Nanobody mutations against glutaredoxin-dependent peroxiredoxin

An isoleucine near the N-terminus of glutaredoxin-dependent peroxiredoxin lay at the centre of the site this nanobody covered, in a loop with acidic residues close by. Structures were computed, and every gain, loss or tie below was likewise an estimate rather than a measurement.

Target: MAPIGVEEIIPDGTLSYFDKDGKLQNVSIYALAEKKKVVLFGVPGAFTPTCSLKHVPGYIEKAPELKAKGVDKILCLTVNDPFVVREWAKTYPEDSAVMFLADGSATYTKSLGLELDLTERGMGIRSKRFALLLDDLVVKAANIEEGGDFKVSSADDILAVLP

Starting nanobody: QVQLQESGGGLVQAGGSLRLSCAASGRSFSDYLFGWFRQAPGKEREFVAAVLWSRGHAYYADSVKGRFTISRDNAKNTVFLQMNSLKPEDTAVYYCAGNIGRYSLSKAEGYDYWGKGTQVTVSS

The predicted pose of the binder on its target:
């Protein structure tokens, strides 16, 4: 499936996370993002170096600027189960602006056309590194990395396309 | 197979109103995006409005925002376009269109199903 592009409506899908009470929740991407301006960014894997040390921290640091420009939510997607994602999220401040979402079967990632086959690296099917700017589910920017790069999908890259 | 049939077009004075209907026949539409496009003589078909059936979300071209309202009625399998404060530049054939699966909002080539169109003429 082709990668999702500008002026498409994202598909719905169910993602998972553990809430503050430690309870596993399933949530619709439409419920999270409808009628809102949302950054949805994705990383190839929890605990991996670039994802953990650069991509996520960049969005946490720039969250006030994103919110000042009207971003209501900042969502991080990764192809990991929710148990892995929970432990990874704990490595960041508890009240950080980023909501961490698990796509453990890669079903939603594949519906976006953003799957990355890392089977030869022993990681299976993962997501590409990307950042989407959404306005009421409509893709306004689609910054998708090639290979293992981190060149176009940072918080600063999203800030640059916000008015 | 989904079939779409528009109605409600006609002649109206500038500043007037019209309501277009698009009757959809076929199966369940829960996964559909429905849109209205229009085409004036000598111009390309342009996006007017769309509604996401499952949630009732509406999207509008800038040129009609605030004047047109798209809606749907689950019970009647019908999409409506309420057109207020009509201008001569709104004169066109209006087409109902449907799209399922991965949704292209504003590009006509992304819509799989089309009605035959209904003429709207706005006189000055």
């Amino acid at each position: 499936m082709a990668p999702i592009g500008v002026e498409e409506i994202i598909p719905d899908g169910t993602l998972s996370y553990f809430d503050k009470d430690g309870k596993l929740q399933n949530v619709s991407i439409y419920a999270l993002a409808e009628k809102k301006k949302v950054v949805l960014f994705g990383v190839p894997g929890a605990f991996t170096p670039t994802c953990s040390l650069k991509h996520v921290p960049g969005y946490i640091e720039k969250a006030p600027e994103l919110k000042a420009k009207g971003v209501d939510k900042i969502l991080c997607l990764t192809v990991n189960d929710p148990f892995v994602v929970r432990e990874w999220a704990k490595t960041y401040p508890e009240d950080s602006a980023v909501m961490f979402l698990a796509d453990g079967s890669a079903t939603y990632t594949k519906s976006l056309g953003l799957e990355l086959d890392l089977t030869e690296r022993g990681m299976g099917i993962r997501s590409k590194r990307f950042a989407l700017l959404l306005d009421d589910l409509v893709v306004k920017a689609a910054n998708i990395e090639e290979g293992g790069d981190f060149k176009v999908s940072s918080a600063d890259d999203i800030l640059a396309v916000l008015p | 197979q989904v079939q779409l049939q528009e109605s409600g077009g006609g002649l109206v004075q500038a500043g007037g109103s019209l309501r277009l209907s698009c009757a959809a026949s076929g199966r369940s539409f829960s996964d559909y995006l429905f849109g209205w496009f229009r085409q004036a003589p000598g111009k390309e078909r342009e996006f007017v409005a769309a509604v996401l059936w499952s949630r009732g979300h509406a999207y509008y071209a800038d040129s009609v925002k605030g004047r047109f309202t798209i809606s749907r009625d689950n019970a009647k399998n019908t999409v409506f376009l309420q057109m207020n404060s009509l201008k001569p530049e709104d004169t066109a054939v209006y087409y109902c269109a449907g799209n399922i699966g991965r949704y292209s909002l504003s590009k006509a080539e992304g819509y799989d199903y089309w009605g035959k169109g209904t003429q709207v003429t706005v006189s000055s």

Numbering was sequential along each chain, with no antibody scheme. That isoleucine, target I9, initially met binder L33 (CDR1), Y59 (CDR2), and Y103 and L105 (CDR3). Each round modified the best design so far and was compared with it.

1. R55F (CDR2) and R102L (CDR3) replaced arginines. R55 had formed salt bridges with target D12 and E34, hydrogen-bonded to S28 and packed against Y30. R102 had touched target M1 and I4, bonded to the A2 and P3 backbone and paired with E8. The variant was predicted to bind far worse. No reliable pose emerged, perhaps because neither replacement could complement those acids.

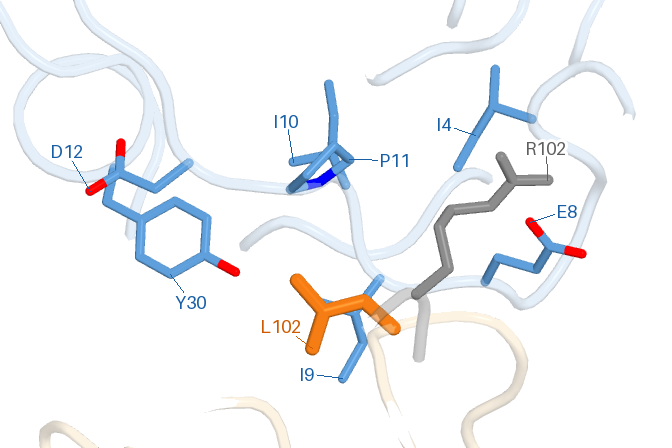
R102L near target I4, E8 and I9, with the old side chain gray, the new one orange and target residues blue. Each close-up shows one of several predicted models, with close polar atoms joined by dashes; only those that persist from model to model count as bonds in the text.

2. L52Y and R55K changed CDR2 residues that both rested on target Y30, with R55 also reaching D12, S28 and E34. This was a much poorer predicted binder, and its placement was uncertain. Tyrosine may have been too bulky, or lysine unable to reproduce arginine's hydrogen bonding.

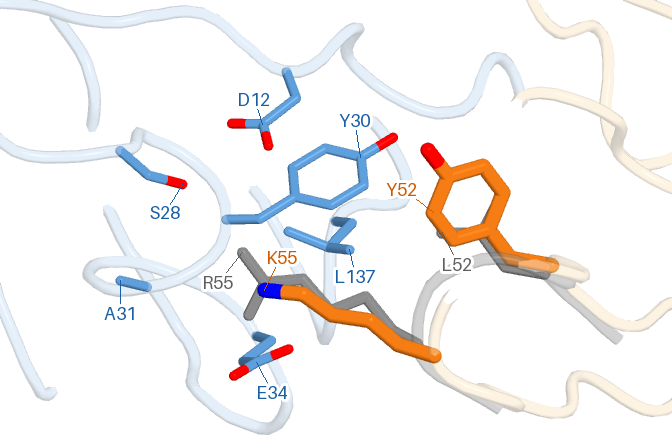
R55K and L52Y near target D12, S28, Y30 and E34.

3. L52I altered the leucine against target Y30, while K107R changed a CDR3 lysine with no stable contact. Predicted binding was better, and both mutations were kept. I52 packed against target I9, R107 made no steady contact, and binder S106 gained a hydrogen bond to target E7. Neither mutation could be credited alone.

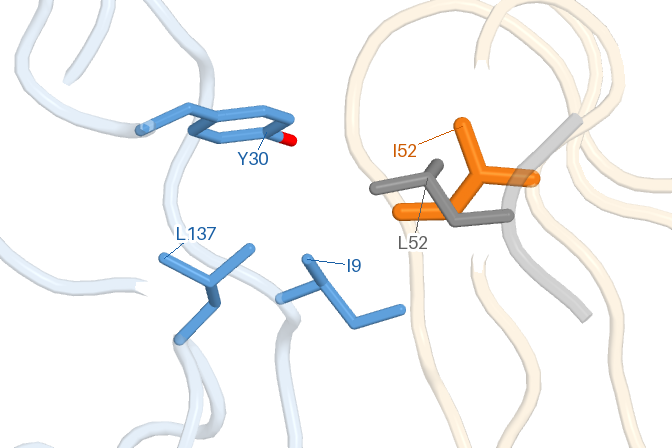
L52I with target I9, Y30 and L137.

4. I52V shortened the side chain against target I9. Y59F removed the hydroxyl from a tyrosine that touched target I9, D136 and V138 and bonded to the D136 backbone. The pair was predicted to bind worse. V52 met Y30, and F59 lay against I9, L137 and V138 without that bond. Binder H57 gained contacts with target E34 and L137, but S106 released E7. Either mutation might have been responsible.

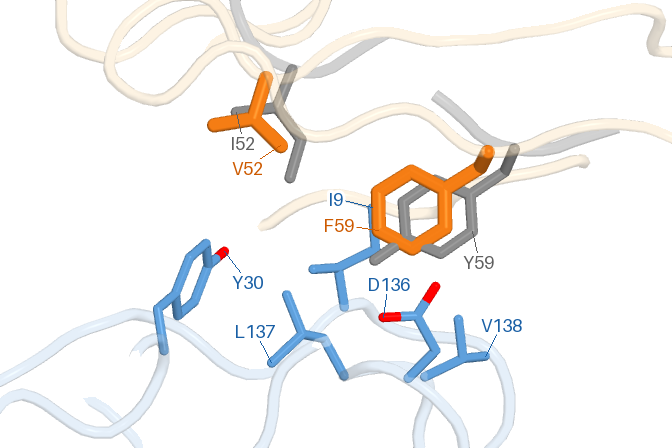
Y59F and I52V among target I9, Y30, D136, L137 and V138.

5. R107P replaced a CDR3 arginine that had no lasting target contact. A far poorer predicted binder resulted. Proline made no steady contact either, and neighbouring S106 lost its bond to target E7, suggesting that the rigid ring disturbed the loop.

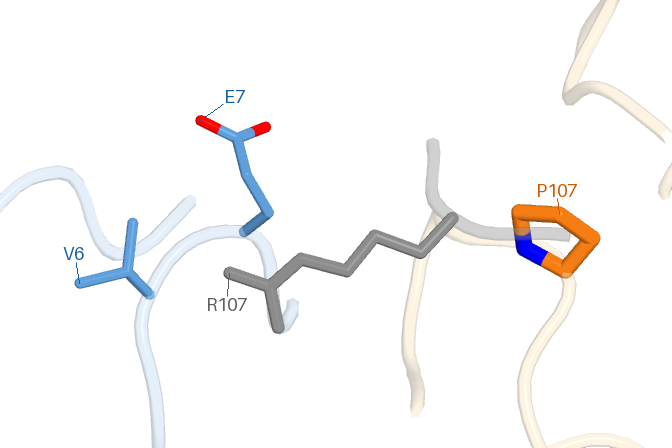
R107P near target V6 and E7.

6. S106L exchanged the CDR3 serine that hydrogen-bonded to target E7. The design was predicted to bind worse. Leucine still touched E7, but a nonpolar side chain was probably a poor substitute for a hydroxyl beside a carboxylate.

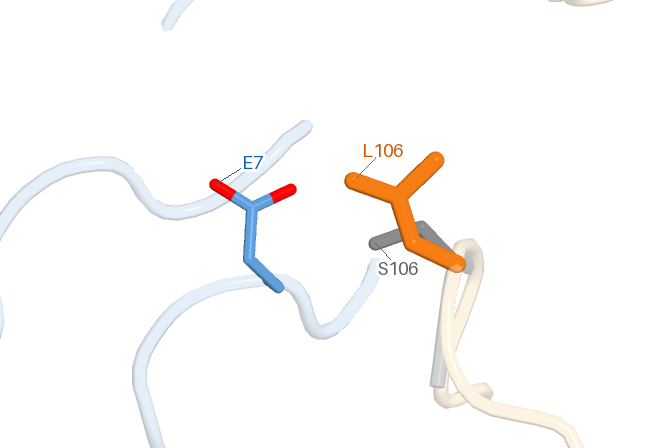
S106L beside target E7.

7. I52H put histidine in place of the CDR2 isoleucine against target I9. That made a poorer predicted binder. H52 had no consistent contact, although binder H57 now touched target E34. A polar ring seemed ill suited to the hydrophobic surface around I9 and Y30.

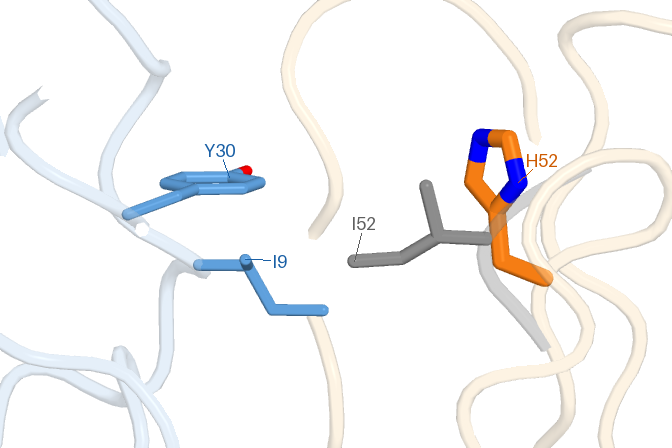
I52H near target I9 and Y30.

8. R102W replaced the arginine that lay along target M1 to I4 and formed a salt bridge with E8. The variant was predicted to bind far worse and could not be placed reliably. The bulky, neutral indole presumably could not replace the charge and backbone hydrogen bonding.

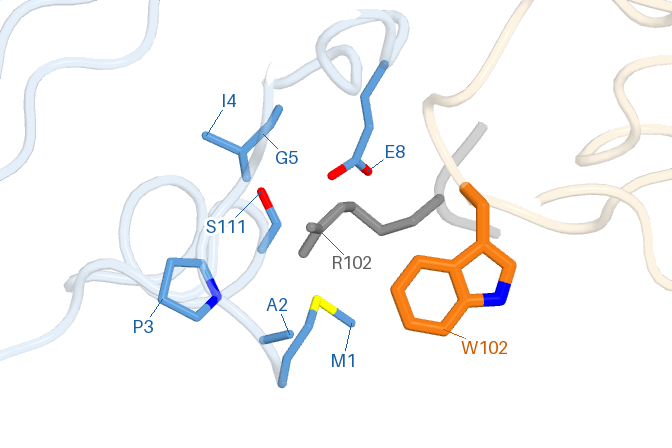
R102W, laid onto the earlier design's pose, near target M1 to G5 and E8.

9. Y103M changed a CDR3 tyrosine that packed on target I9 and bonded to it backbone to backbone. Predicted binding was about the same, and tyrosine stayed. Methionine preserved these interactions, so an aromatic ring appeared dispensable for them.

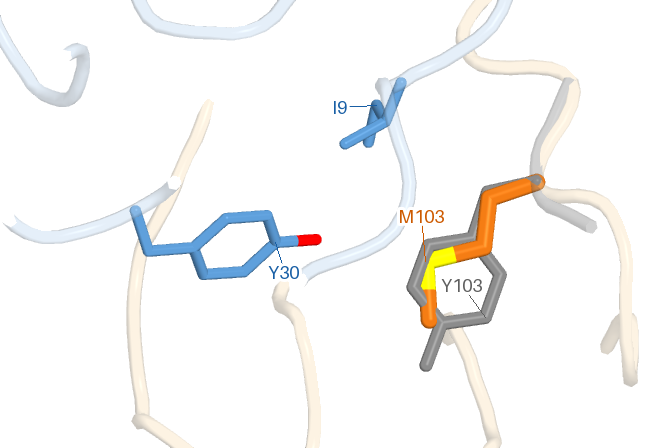
Y103M with target I9 and Y30.

10. Y59W enlarged the CDR2 ring that met target I9, V138 and D136, including the D136 backbone. The prediction hardly moved, and the mutation was not kept. Tryptophan packed against I9, L137 and V138 and retained the backbone hydrogen bond, apparently doing much the same job.

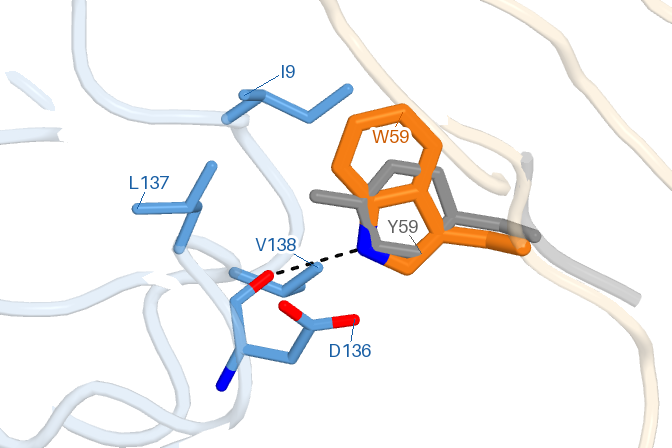
Y59W among target I9, D136, L137 and V138.

11. N99Q lengthened a CDR3 residue with no steady target contact. It gave a better predicted binder and was carried forward. Glutamine also stayed clear of the target, and binder L33 lost its packing on target I9. The contacts did not explain the gain.

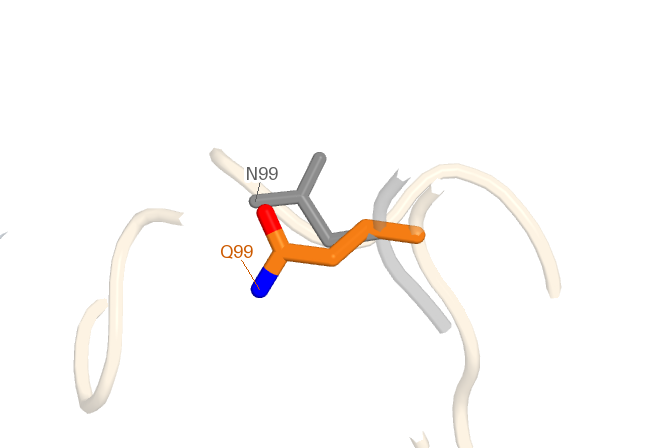
N99Q, with no target residue close enough to draw.

12. Y59R introduced a charge where tyrosine had touched target I9, D136 and V138. The nanobody was predicted to bind much worse. Arginine bonded to the D135 and D136 backbone and touched V138 but left I9, while binder H57 lost its packing on target K35 and D136. A long cation may have suited this partly hydrophobic patch badly.

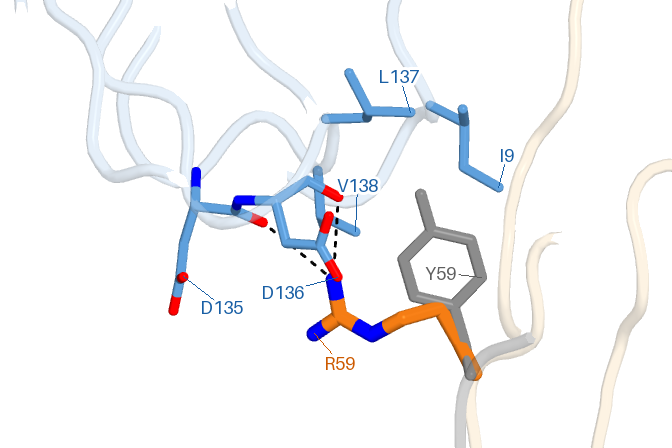
Y59R near target I9 and D135 to V138.

13. H57E replaced the CDR2 histidine that packed against target K35 and D136 and hydrogen-bonded to D136. This design was a far poorer predicted binder. The glutamate sat close to target E34 and D136, making repulsion between like charges the likely cause.

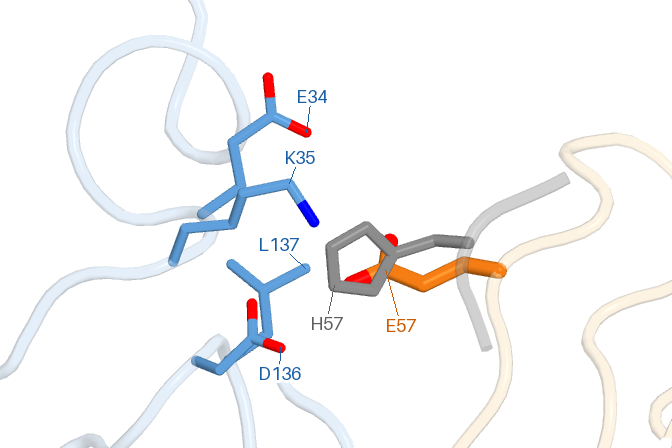
H57E near target E34, K35 and D136.

14. L33Y enlarged a CDR1 leucine that only grazed target I9, and Y59G removed the ring against I9, D136 and V138. Together they were predicted to bind far worse. The pose shifted: Y33 reached target P11 and the D12 backbone, G59 scarcely met I9, and binder H57 let go of K35 and D136. Added bulk, lost packing or glycine's flexibility could each have contributed.

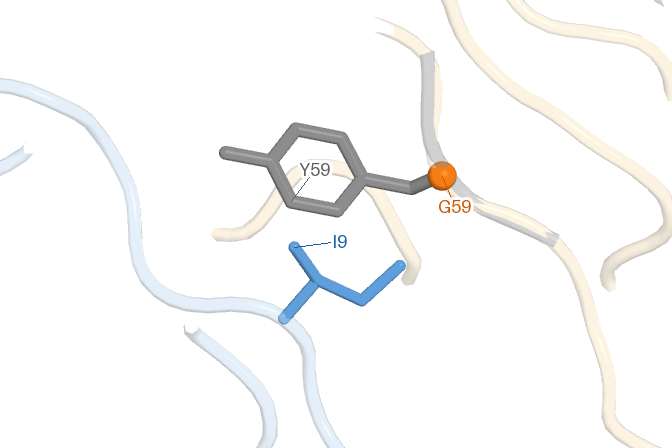
Y59G near target I9, with the old binder laid onto the new pose.

15. Y59S put a small polar residue in place of the tyrosine contacting target I9, D136 and V138. Predicted binding was essentially unchanged, and tyrosine was retained. Serine only brushed V138. Binder L33 regained I9, and H57 traded target K35 for E34 and L137, which may have compensated for the missing ring.

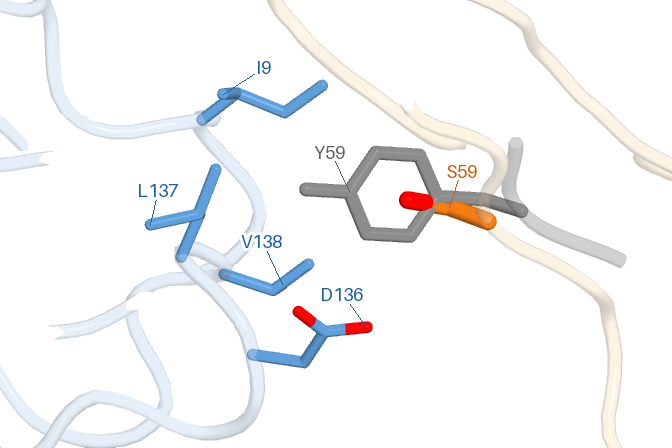
Y59S with target I9, D136, L137 and V138.

16. Y103W enlarged the CDR3 residue whose side chain and backbone both engaged target I9. The variant was predicted to bind better and became the best design so far. Tryptophan kept those interactions, and binder L33 packed on I9 again. The broader ring may have enclosed the isoleucine more snugly.

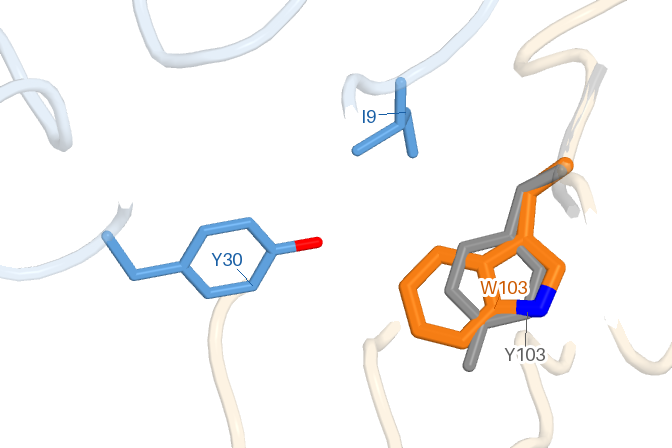
Y103W with target I9 and Y30.

17. R107Y replaced the CDR3 arginine, which by then rested against target E7. The result was a poorer predicted binder. Tyrosine also packed on E7, so the loss of positive charge near that acid was a plausible reason.

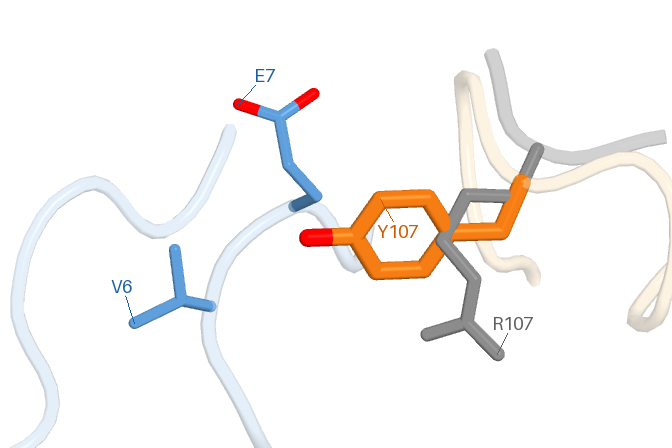
R107Y near target V6 and E7.

18. H57Y changed the histidine against target K35 and D136, and R102K the arginine spanning M1 to I4 and E8. The combination was predicted to bind far worse. Y57 kept histidine's contacts. K102 held the backbone bonds and salt bridge but lost M1 and I4, while binder R107 moved from target E7 to the V6 backbone. The lost N-terminal packing was suspect, though neither mutation was tested alone.

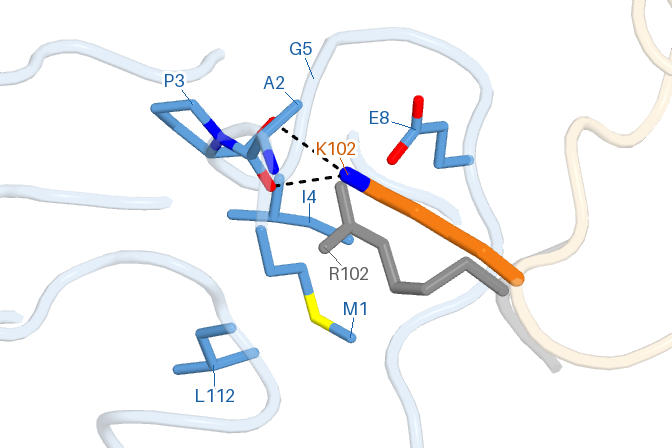
R102K near target M1 to G5, E8 and L112.

The best design overall came from round 16 and carried L52I, N99Q, Y103W and K107R. It was a far better predicted binder than the start, with a confidently modelled interface.

Final nanobody: QVQLQESGGGLVQAGGSLRLSCAASGRSFSDYLFGWFRQAPGKEREFVAAVIWSRGHAYYADSVKGRFTISRDNAKNTVFLQMNSLKPEDTAVYYCAGQIGRWSLSRAEGYDYWGKGTQVTVSS

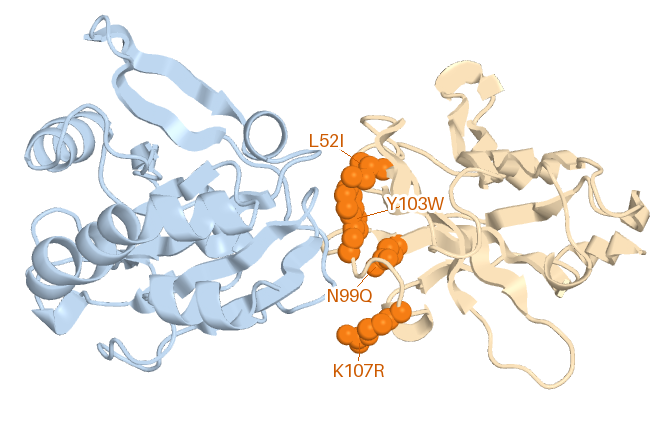
The final complex, with the target pale blue, the binder pale orange and side chains differing from the start as orange spheres.

The predictions favored hydrophobic cover for target I9 from binder L33, W103 and L105, with the backbones of 103 and 105 bonding to target I9 and E7. Nearby, I52, which finally rested on target Y30, did better than histidine. Position 59, facing I9, D136 and V138, accepted tyrosine, tryptophan or serine, but not arginine. Glutamine was preferred to asparagine at 99 without touching the target.

Around that centre, the predictions favored polar or positive partners for the target's acids: R102 for E8 and the N-terminal backbone, S106 and R107 for E7, H57 for D136, and R55 for E34 and the Y30 ring. The evidence for R55 came only from paired mutations. They disfavored an acid at 57, tryptophan at 102, leucine at 106, and proline or tyrosine at 107.